# Tuning a helical minibinder against ThiS

The target is thiamine biosynthesis protein ThiS from Candidatus Woesearchaeota: MNILIKRETEQKQKNISFSKNTVKDLLEQLKINPETVILTRNNEVLTEDDVLNDKDSLEILNVVSGG

The starting design is an 81-residue minibinder: SPSAKEIFDLLMDVVNIAMAILKGEAEPGAMSIFQKNVSEFIKLFKENDSDEFLDVIEDQEDKMSDEQKKLVKRLVSIAAN

Structure prediction before any mutation:
């Protein structure tokens, strides 16, 4: 699974193995607060209950400026 | 304090910036402007009558694209939590 994380001044790409099912599970694995991000797949906004595949390419947009 | 329409206009600015960022069409500094405007929207949403604001969204729904509606729903969900 390839993940591009967009932040205020940088982008970070991660390649991870994901064995669970949902966006909520992925964000827990990444230790990301769901209230701080918008997650997309193929430019479609995803919700916590959406099902993911290990082959998915995802983009995470930080909505809160953080330290 | 701002009206429900003014809060909605801020939300649409946030949505349009997010769309530009996601499409790779955003100007330099867009992420910073986006995050600042999101923070202001969340603050105003929590400080004001949510029923009045949700009525504005309903009235404006026919003027929004499907892409805009998805982002509106996501951002309101974030602000409500």
């Amino acid at each position: 699974m390839n993940i591009l994380i967009k932040r205020e001044t940088e982008q970070k790409q991660k390649n991870i193995s994901f064995s669970k099912n949902t966006v909520k599970d992925l964000l827990e694995q990444l230790k990301i607060n769901p209230e701080t991000v918008i997650l997309t797949r193929n430019n479609e906004v995803l919700t916590e209950d959406d099902v993911l595949n290990d082959k998915d390419s995802l983009e995470i947009l930080n909505v809160v400026s953080g330290g | 304090s701002p009206s429900a329409k003014e809060i909605f206009d801020l939300l649409m600015d946030v949505v349009n910036i997010a769309m530009a960022i996601l499409k790779g069409e955003a100007e330099p500094g867009a992420m910073s402007i986006f995050q600042k405007n999101v923070s202001e929207f969340i603050k105003l949403f929590k400080e004001n009558d949510s029923d009045e604001f949700l009525d504005v969204i309903e009235d404006q729904e026919d003027k929004m694209s499907d892409e805009q509606k998805k982002l509106v729903k996501r951002l309101v969900s974030i602000a409500a939590n």

The site is a largely hydrophobic strand surface formed by target I38, T40 and L61, extended by V45 and V63 in loops. Target K6, R7 and E8 line one edge, and P34 and E35 another. Initially, binder helix 1 meets K6 and T40, helix 2 runs past E8 and the stretch from L61 to S65, and helix 4 covers I38, V45 and E35.

Every structure here is computed, and every verdict on binding comes from those models rather than from measurement. Each round mutates the best design so far, the incumbent.

## 1. I78D

The predicted effect of I78D on binding is unfavorable. The isoleucine, on helix 4, rests against target E35, and with aspartate there the binder can no longer be placed reliably. Trading a nonpolar contact for a carboxylate beside another carboxylate is the likely problem. The starting design stays.

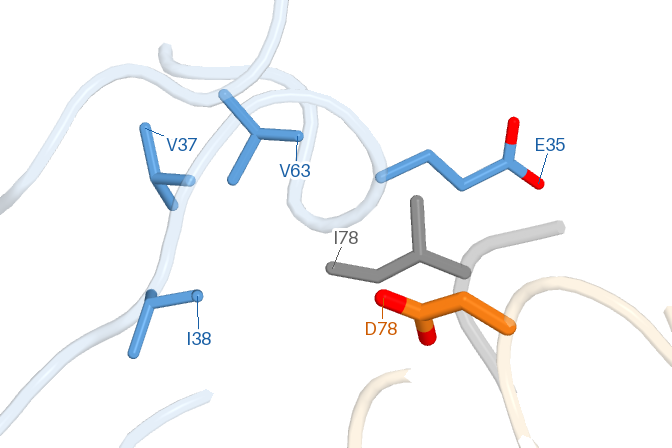
I78D near target E35, V37, I38 and V63, with the old side chain gray, the new one orange and target residues blue. Here and below, any dashes link polar atoms that lie close in one sampled model; the description keeps to bonds found in a majority of the models.

## 2. A18N, K70E and I78F

There is reason to expect that A18N, K70E and I78F together weaken binding. Binder A18 on helix 1 grazes target L61, while on helix 4 K70 brushes target E44 and I78 meets E35. The variant has no trustworthy docking. Added polarity, charge repulsion or a bulky ring could each be responsible, and none is kept.

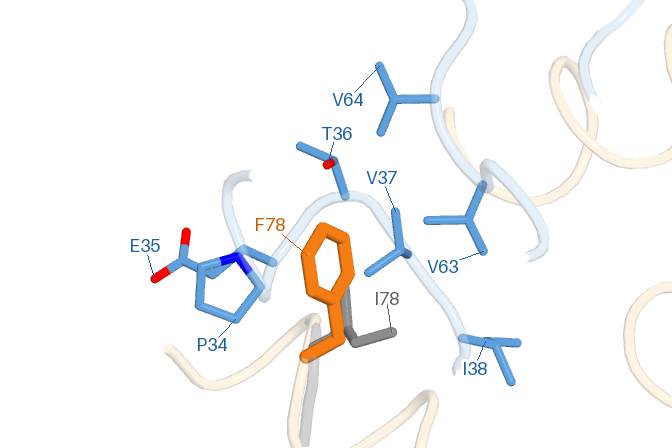
I78F laid onto the earlier design's pose, near target P34 to I38, V63 and V64.

## 3. E67I

I read E67I as a predicted gain for binding. The helix 4 glutamate has no consistent partner, whereas isoleucine just reaches target N43 and V45. So light a contact may not be the whole explanation; removing a charge near a nonpolar patch could also help. This becomes the incumbent.

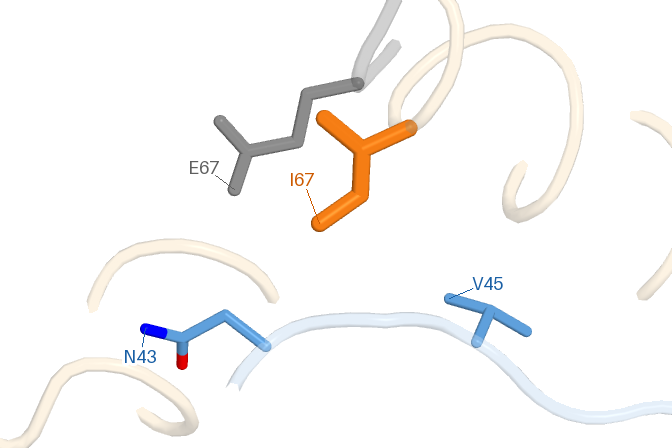
E67I beside target N43 and V45.

## 4. L44V, F53L and I67P

In the model, L44V, F53L and I67P leave the binder about as sticky as before. Binder positions 44 and 53, on helices 2 and 3, stay clear of the target. Proline gives up the faint contacts of I67, while binder L22 picks up target E59 and binder S32 engages target E8. Either these changes offset each other or the isoleucine contacts matter little. The incumbent holds.

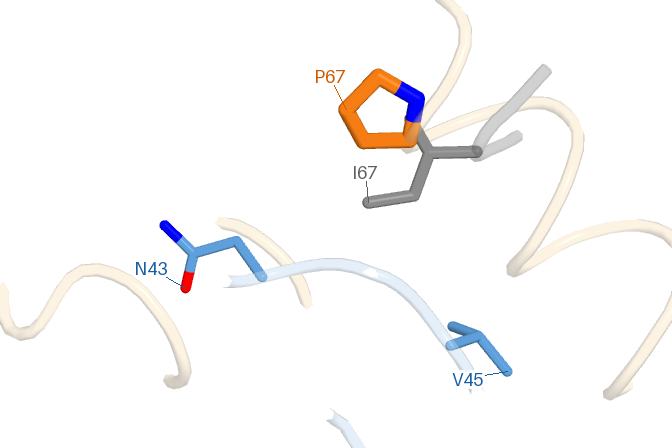
I67P with target N43 and V45.

## 5. A18M, K23Y and K70Y

The computed outcome of A18M, K23Y and K70Y is a loss in target engagement. In the incumbent, binder A18 skims target L61, K23 on the same helix has no regular partner, and K70 now lies against target V45. With all three enlarged, the binding mode becomes uncertain. Crowding is plausible, but I cannot assign it to one position. The set is dropped.

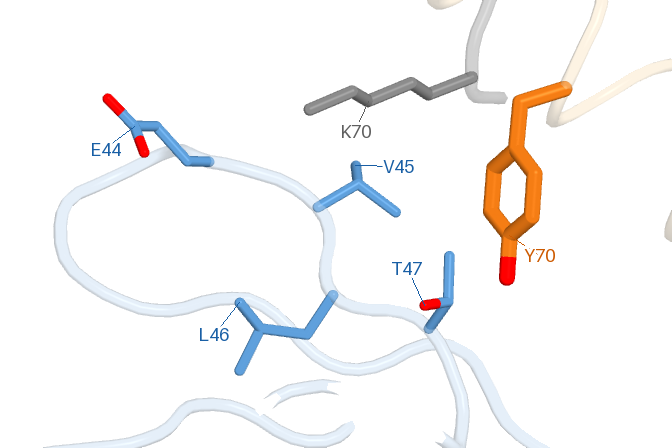
K70Y near target E44, V45, L46 and T47.

## 6. K70L

Against the incumbent, K70L likely loses on binding. Leucine might seem a natural partner for target V45, yet the model finds no convincing arrangement. Lysine can lay its methylenes on the valine while keeping its charge in solvent, near target E44, and I suspect a branched hydrophobe cannot do both jobs. K70 stays.

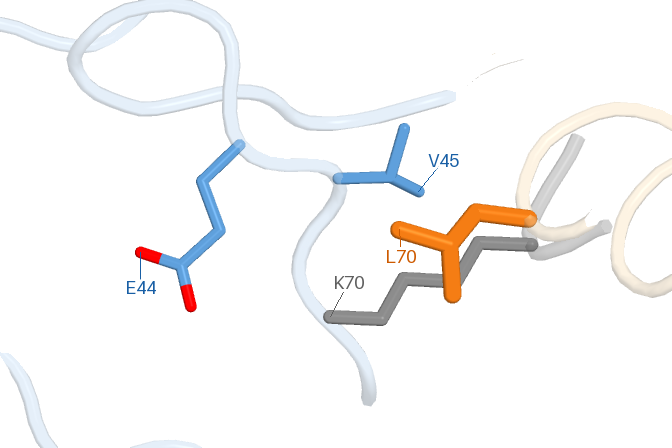
K70L beside target E44 and V45.

## 7. F34Q

F34Q comes out neutral for predicted binding. The helix 2 phenylalanine lies across target L61 and V63; glutamine holds neither, although binder I21 gains contact with L61. Apparently the ring contributes less than its position suggests, or I21 compensates. The incumbent is unchanged.

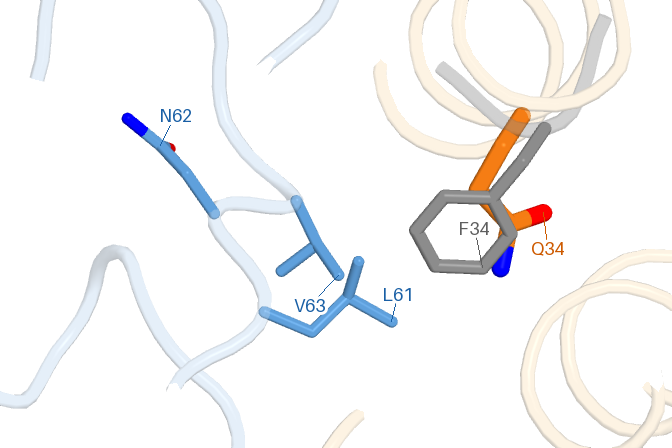
F34Q by target L61, N62 and V63.

## 8. Q35V and R74K

We can expect Q35V with R74K to strengthen binding. On helix 2, Q35 hydrogen-bonds to the backbone of target N62 and touches V63, V64 and S65. Valine gives up that bond and nestles among target E8, V63 and S65. On helix 4, lysine preserves arginine's hydrogen bond to the target P34 backbone but lets go of V37 and I38. Binder M31 also leaves target L61.

Fewer hydrogen bonds need not mean a poorer interface, and a compact side chain may simply fit better at 35. The credit cannot be divided, and both mutations go forward.

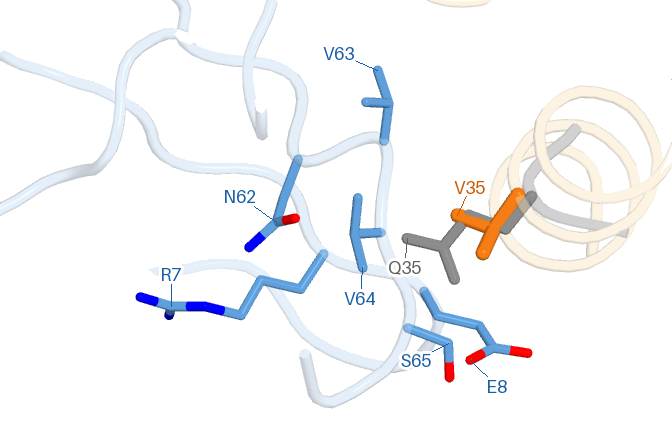
Q35V among target R7, E8 and N62 to S65.

## 9. K70Y

As I see the prediction, K70Y alone is a large loss for binding. Lysine's contact with target V45 gives way to a complex that cannot be modelled with confidence. As with leucine, a less flexible, uncharged residue seems a poor fit here. This mutation may also have contributed to the round 5 result. Lysine remains.

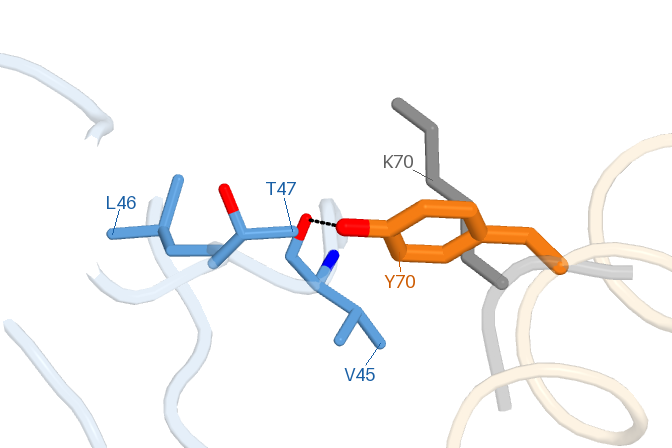
K70Y near target V45, L46 and T47.

## 10. K74E

K74E makes the modelled binder less sticky toward the target. Lysine donates a hydrogen bond to the backbone of target P34, which glutamate cannot do; it only grazes target I38, V45, L46 and T47. The reversed charge probably also sits badly near target E35. K74 is retained.

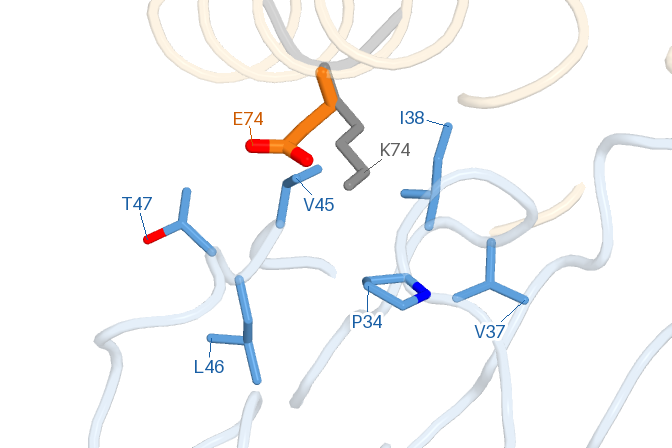
K74E with target P34, V37, I38 and V45 to T47.

## 11. S32A and V35F

The expected result of S32A with V35F is poorer engagement. On helix 2, alanine loses serine's hydrogen bond to target E8 and keeps only a glancing contact. Phenylalanine meets the same target residues as valine, E8, V63 and S65, but binder M31 comes away from E8. The ring may be prying this edge open, though the pair does not separate that from the lost bond. Neither is adopted here.

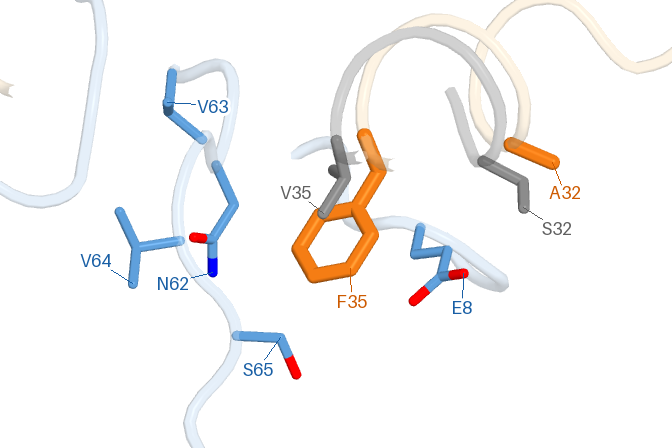
V35F and S32A near target E8 and N62 to S65.

## 12. I21E, S32A and I42K

Set against the incumbent, I21E, S32A and I42K likely win on binding. Glutamate on helix 1 keeps the backbone hydrogen bond to target K6 and adds a salt bridge with it. A32 replaces serine's hydrogen bond with a backbone-to-backbone bond to target E8. Binder position 42 stays out of the interface.

Charge pairing and a close main-chain approach are both reasonable explanations, though neither is isolated. All three carry forward.

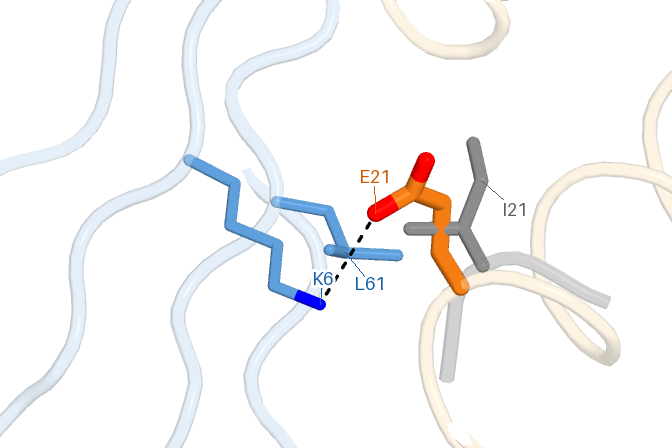
I21E beside target K6 and L61.

## 13. K23Y, A32K and L75W

The predicted effect of K23Y, A32K and L75W is strongly unfavorable, and no dependable pose emerges. Beforehand, binder K23 brushes target N43, A32 bonds to the target E8 backbone, and L75 on helix 4 sits on target I38. Lysine could obstruct the main-chain approach, and tryptophan could overfill the space over I38, but these are guesses. All three are discarded.

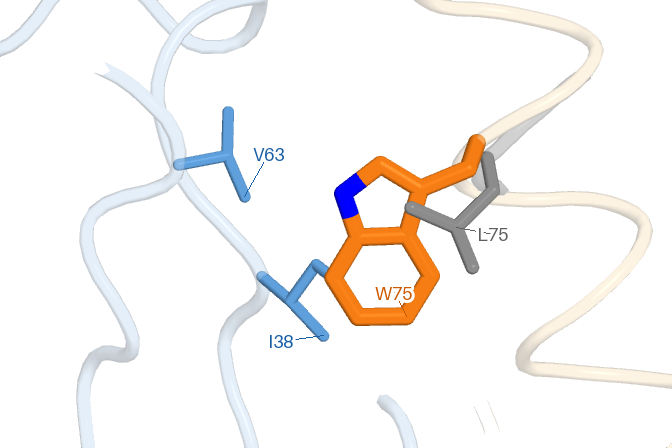
L75W laid onto the earlier design's pose, near target I38 and V63.

## 14. V35F

There are grounds to expect that V35F alone makes binding much weaker. The ring trades target S65 for R7 and N62 while still touching E8, V63 and V64. Its neighbors pay: binder M31 loses target K6 and R7, and A32 loses its backbone bond to E8. I infer that bulk at 35 displaces this end of helix 2, which also fits round 11. Valine stays.

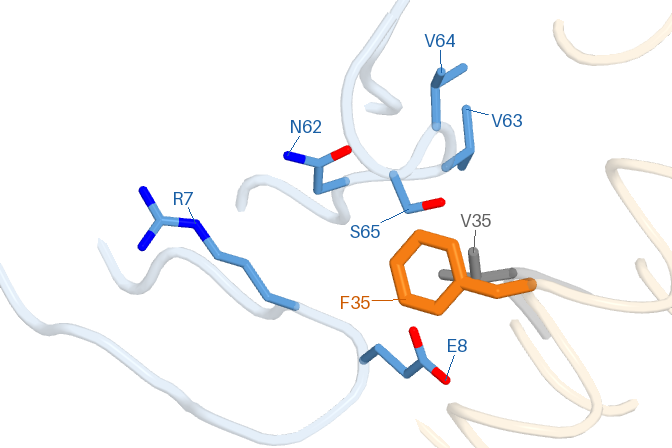
V35F among target R7, E8 and N62 to S65.

## 15. M31Q

To my eye, M31Q is a major predicted loss for binding. The helix 2 methionine lies along target K6, R7 and E8. Glutamine keeps R7 and E8 and adds a hydrogen bond to the target N62 backbone, but binder A32 exchanges its backbone bond to E8 for simple contact, and binder V35 leaves E8. The new polar bond seems to cost the surrounding fit. M31 is kept.

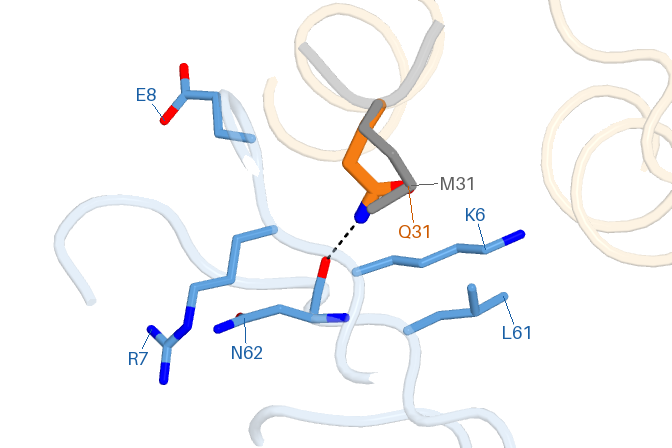
M31Q with target K6, R7, E8, L61 and N62.

## 16. L22F

By the model's account, L22F renders the binder stickier toward the target. Leucine on helix 1 touches target T40 and L61, while phenylalanine spans T40, N43 and V45. This patch appears broad enough to accept a flat ring. The variant takes over as incumbent.

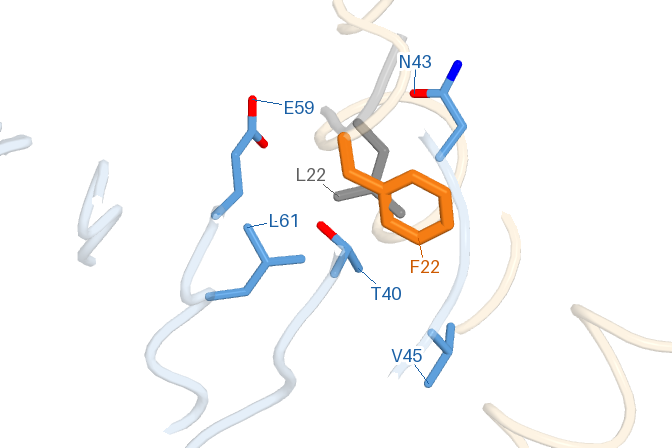
L22F over target T40, N43, V45, E59 and L61.

## 17. F34V, V35R and K70F

The computed outcome of F34V, V35R and K70F is a steep drop in engagement, with no credible docking left. The incumbent has binder F34 on target V63, V35 among target E8 and V63 to S65, and K70 on target V45. Enlarging 35 and replacing K70 both echo earlier losses, so this says little about valine at 34. None is retained.

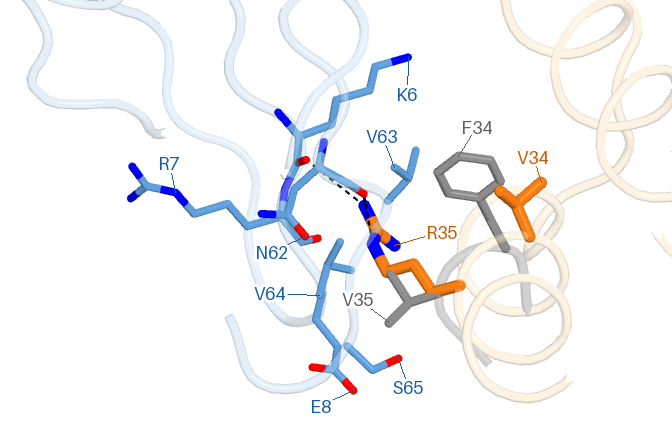
V35R and F34V near target K6 to E8 and N62 to S65.

## 18. F34L

Against the incumbent, F34L likely wins on binding by a wide margin. Leucine keeps the contact with target V63, and the differences appear elsewhere. Binder K23 settles against target N43, M31 regains target L61, and K74 forms a salt bridge with target E35. Meanwhile binder V35, L75 and I78 release target V64, I38 and V63, respectively.

My inference is that a smaller side chain lets the helices reseat while preserving the nonpolar contact that glutamine lacked in round 7. The mutation is kept.

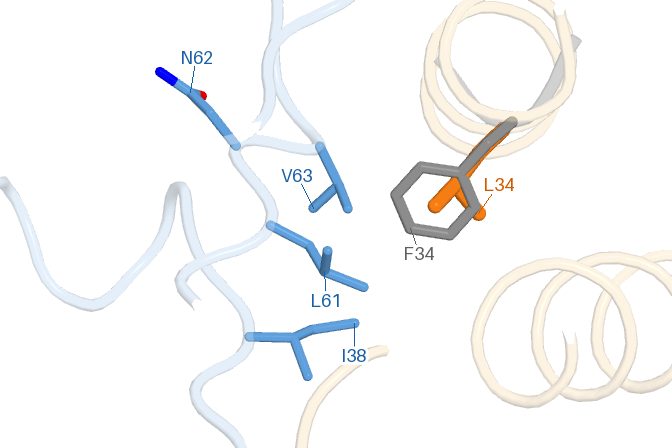
F34L with target I38, L61, N62 and V63.

## What this target wants

The round 18 design is the best overall, with a confidently modelled interface and far better predicted binding than the start. It carries I21E, L22F, S32A, F34L, Q35V, I42K, E67I and R74K.

Its sequence is: SPSAKEIFDLLMDVVNIAMAEFKGEAEPGAMAILVKNVSEFKKLFKENDSDEFLDVIEDQEDKMSDIQKKLVKKLVSIAAN

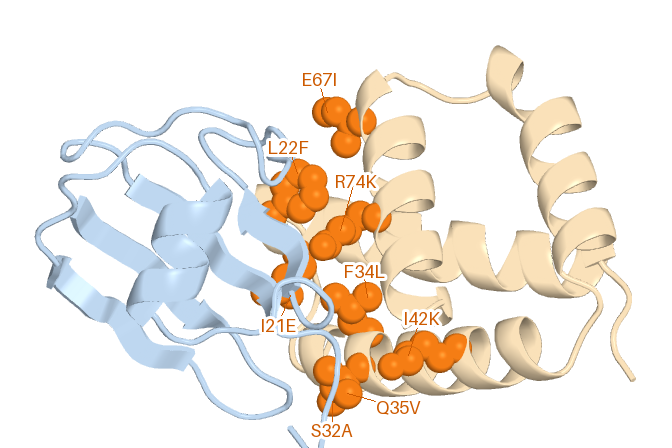
The final complex, with the target pale blue, the binder pale orange and side chains that differ from the start as orange spheres.

The predictions favor a closely fitted hydrophobic center. An aromatic at binder 22 covers target T40, N43, V45 and L61. Moderate aliphatic side chains at binder 34, 35 and 38 gather around target V63, and binder L71 covers target I38 and V45. Binder 31 is best as a flexible, nonpolar methionine along target K6 to E8, beside a small residue at 32 whose backbone can bond to E8.

At the rim, the models favor complementary charge: binder E21 facing target K6, and binder K74 reaching target E35 and the P34 backbone. Binder S77, I78 and N81 also gather around E35, and lysine is preferred at binder 70, against target V45. The support for E21, A32 and V35 comes partly or wholly from combined mutations.

The changes to avoid, on these predictions, are acids at binder 74 or 78, bulk at 35, glutamine at 31, and hydrophobic or aromatic replacements for K70. A new contact appears worthwhile only when it leaves the neighboring residues well seated.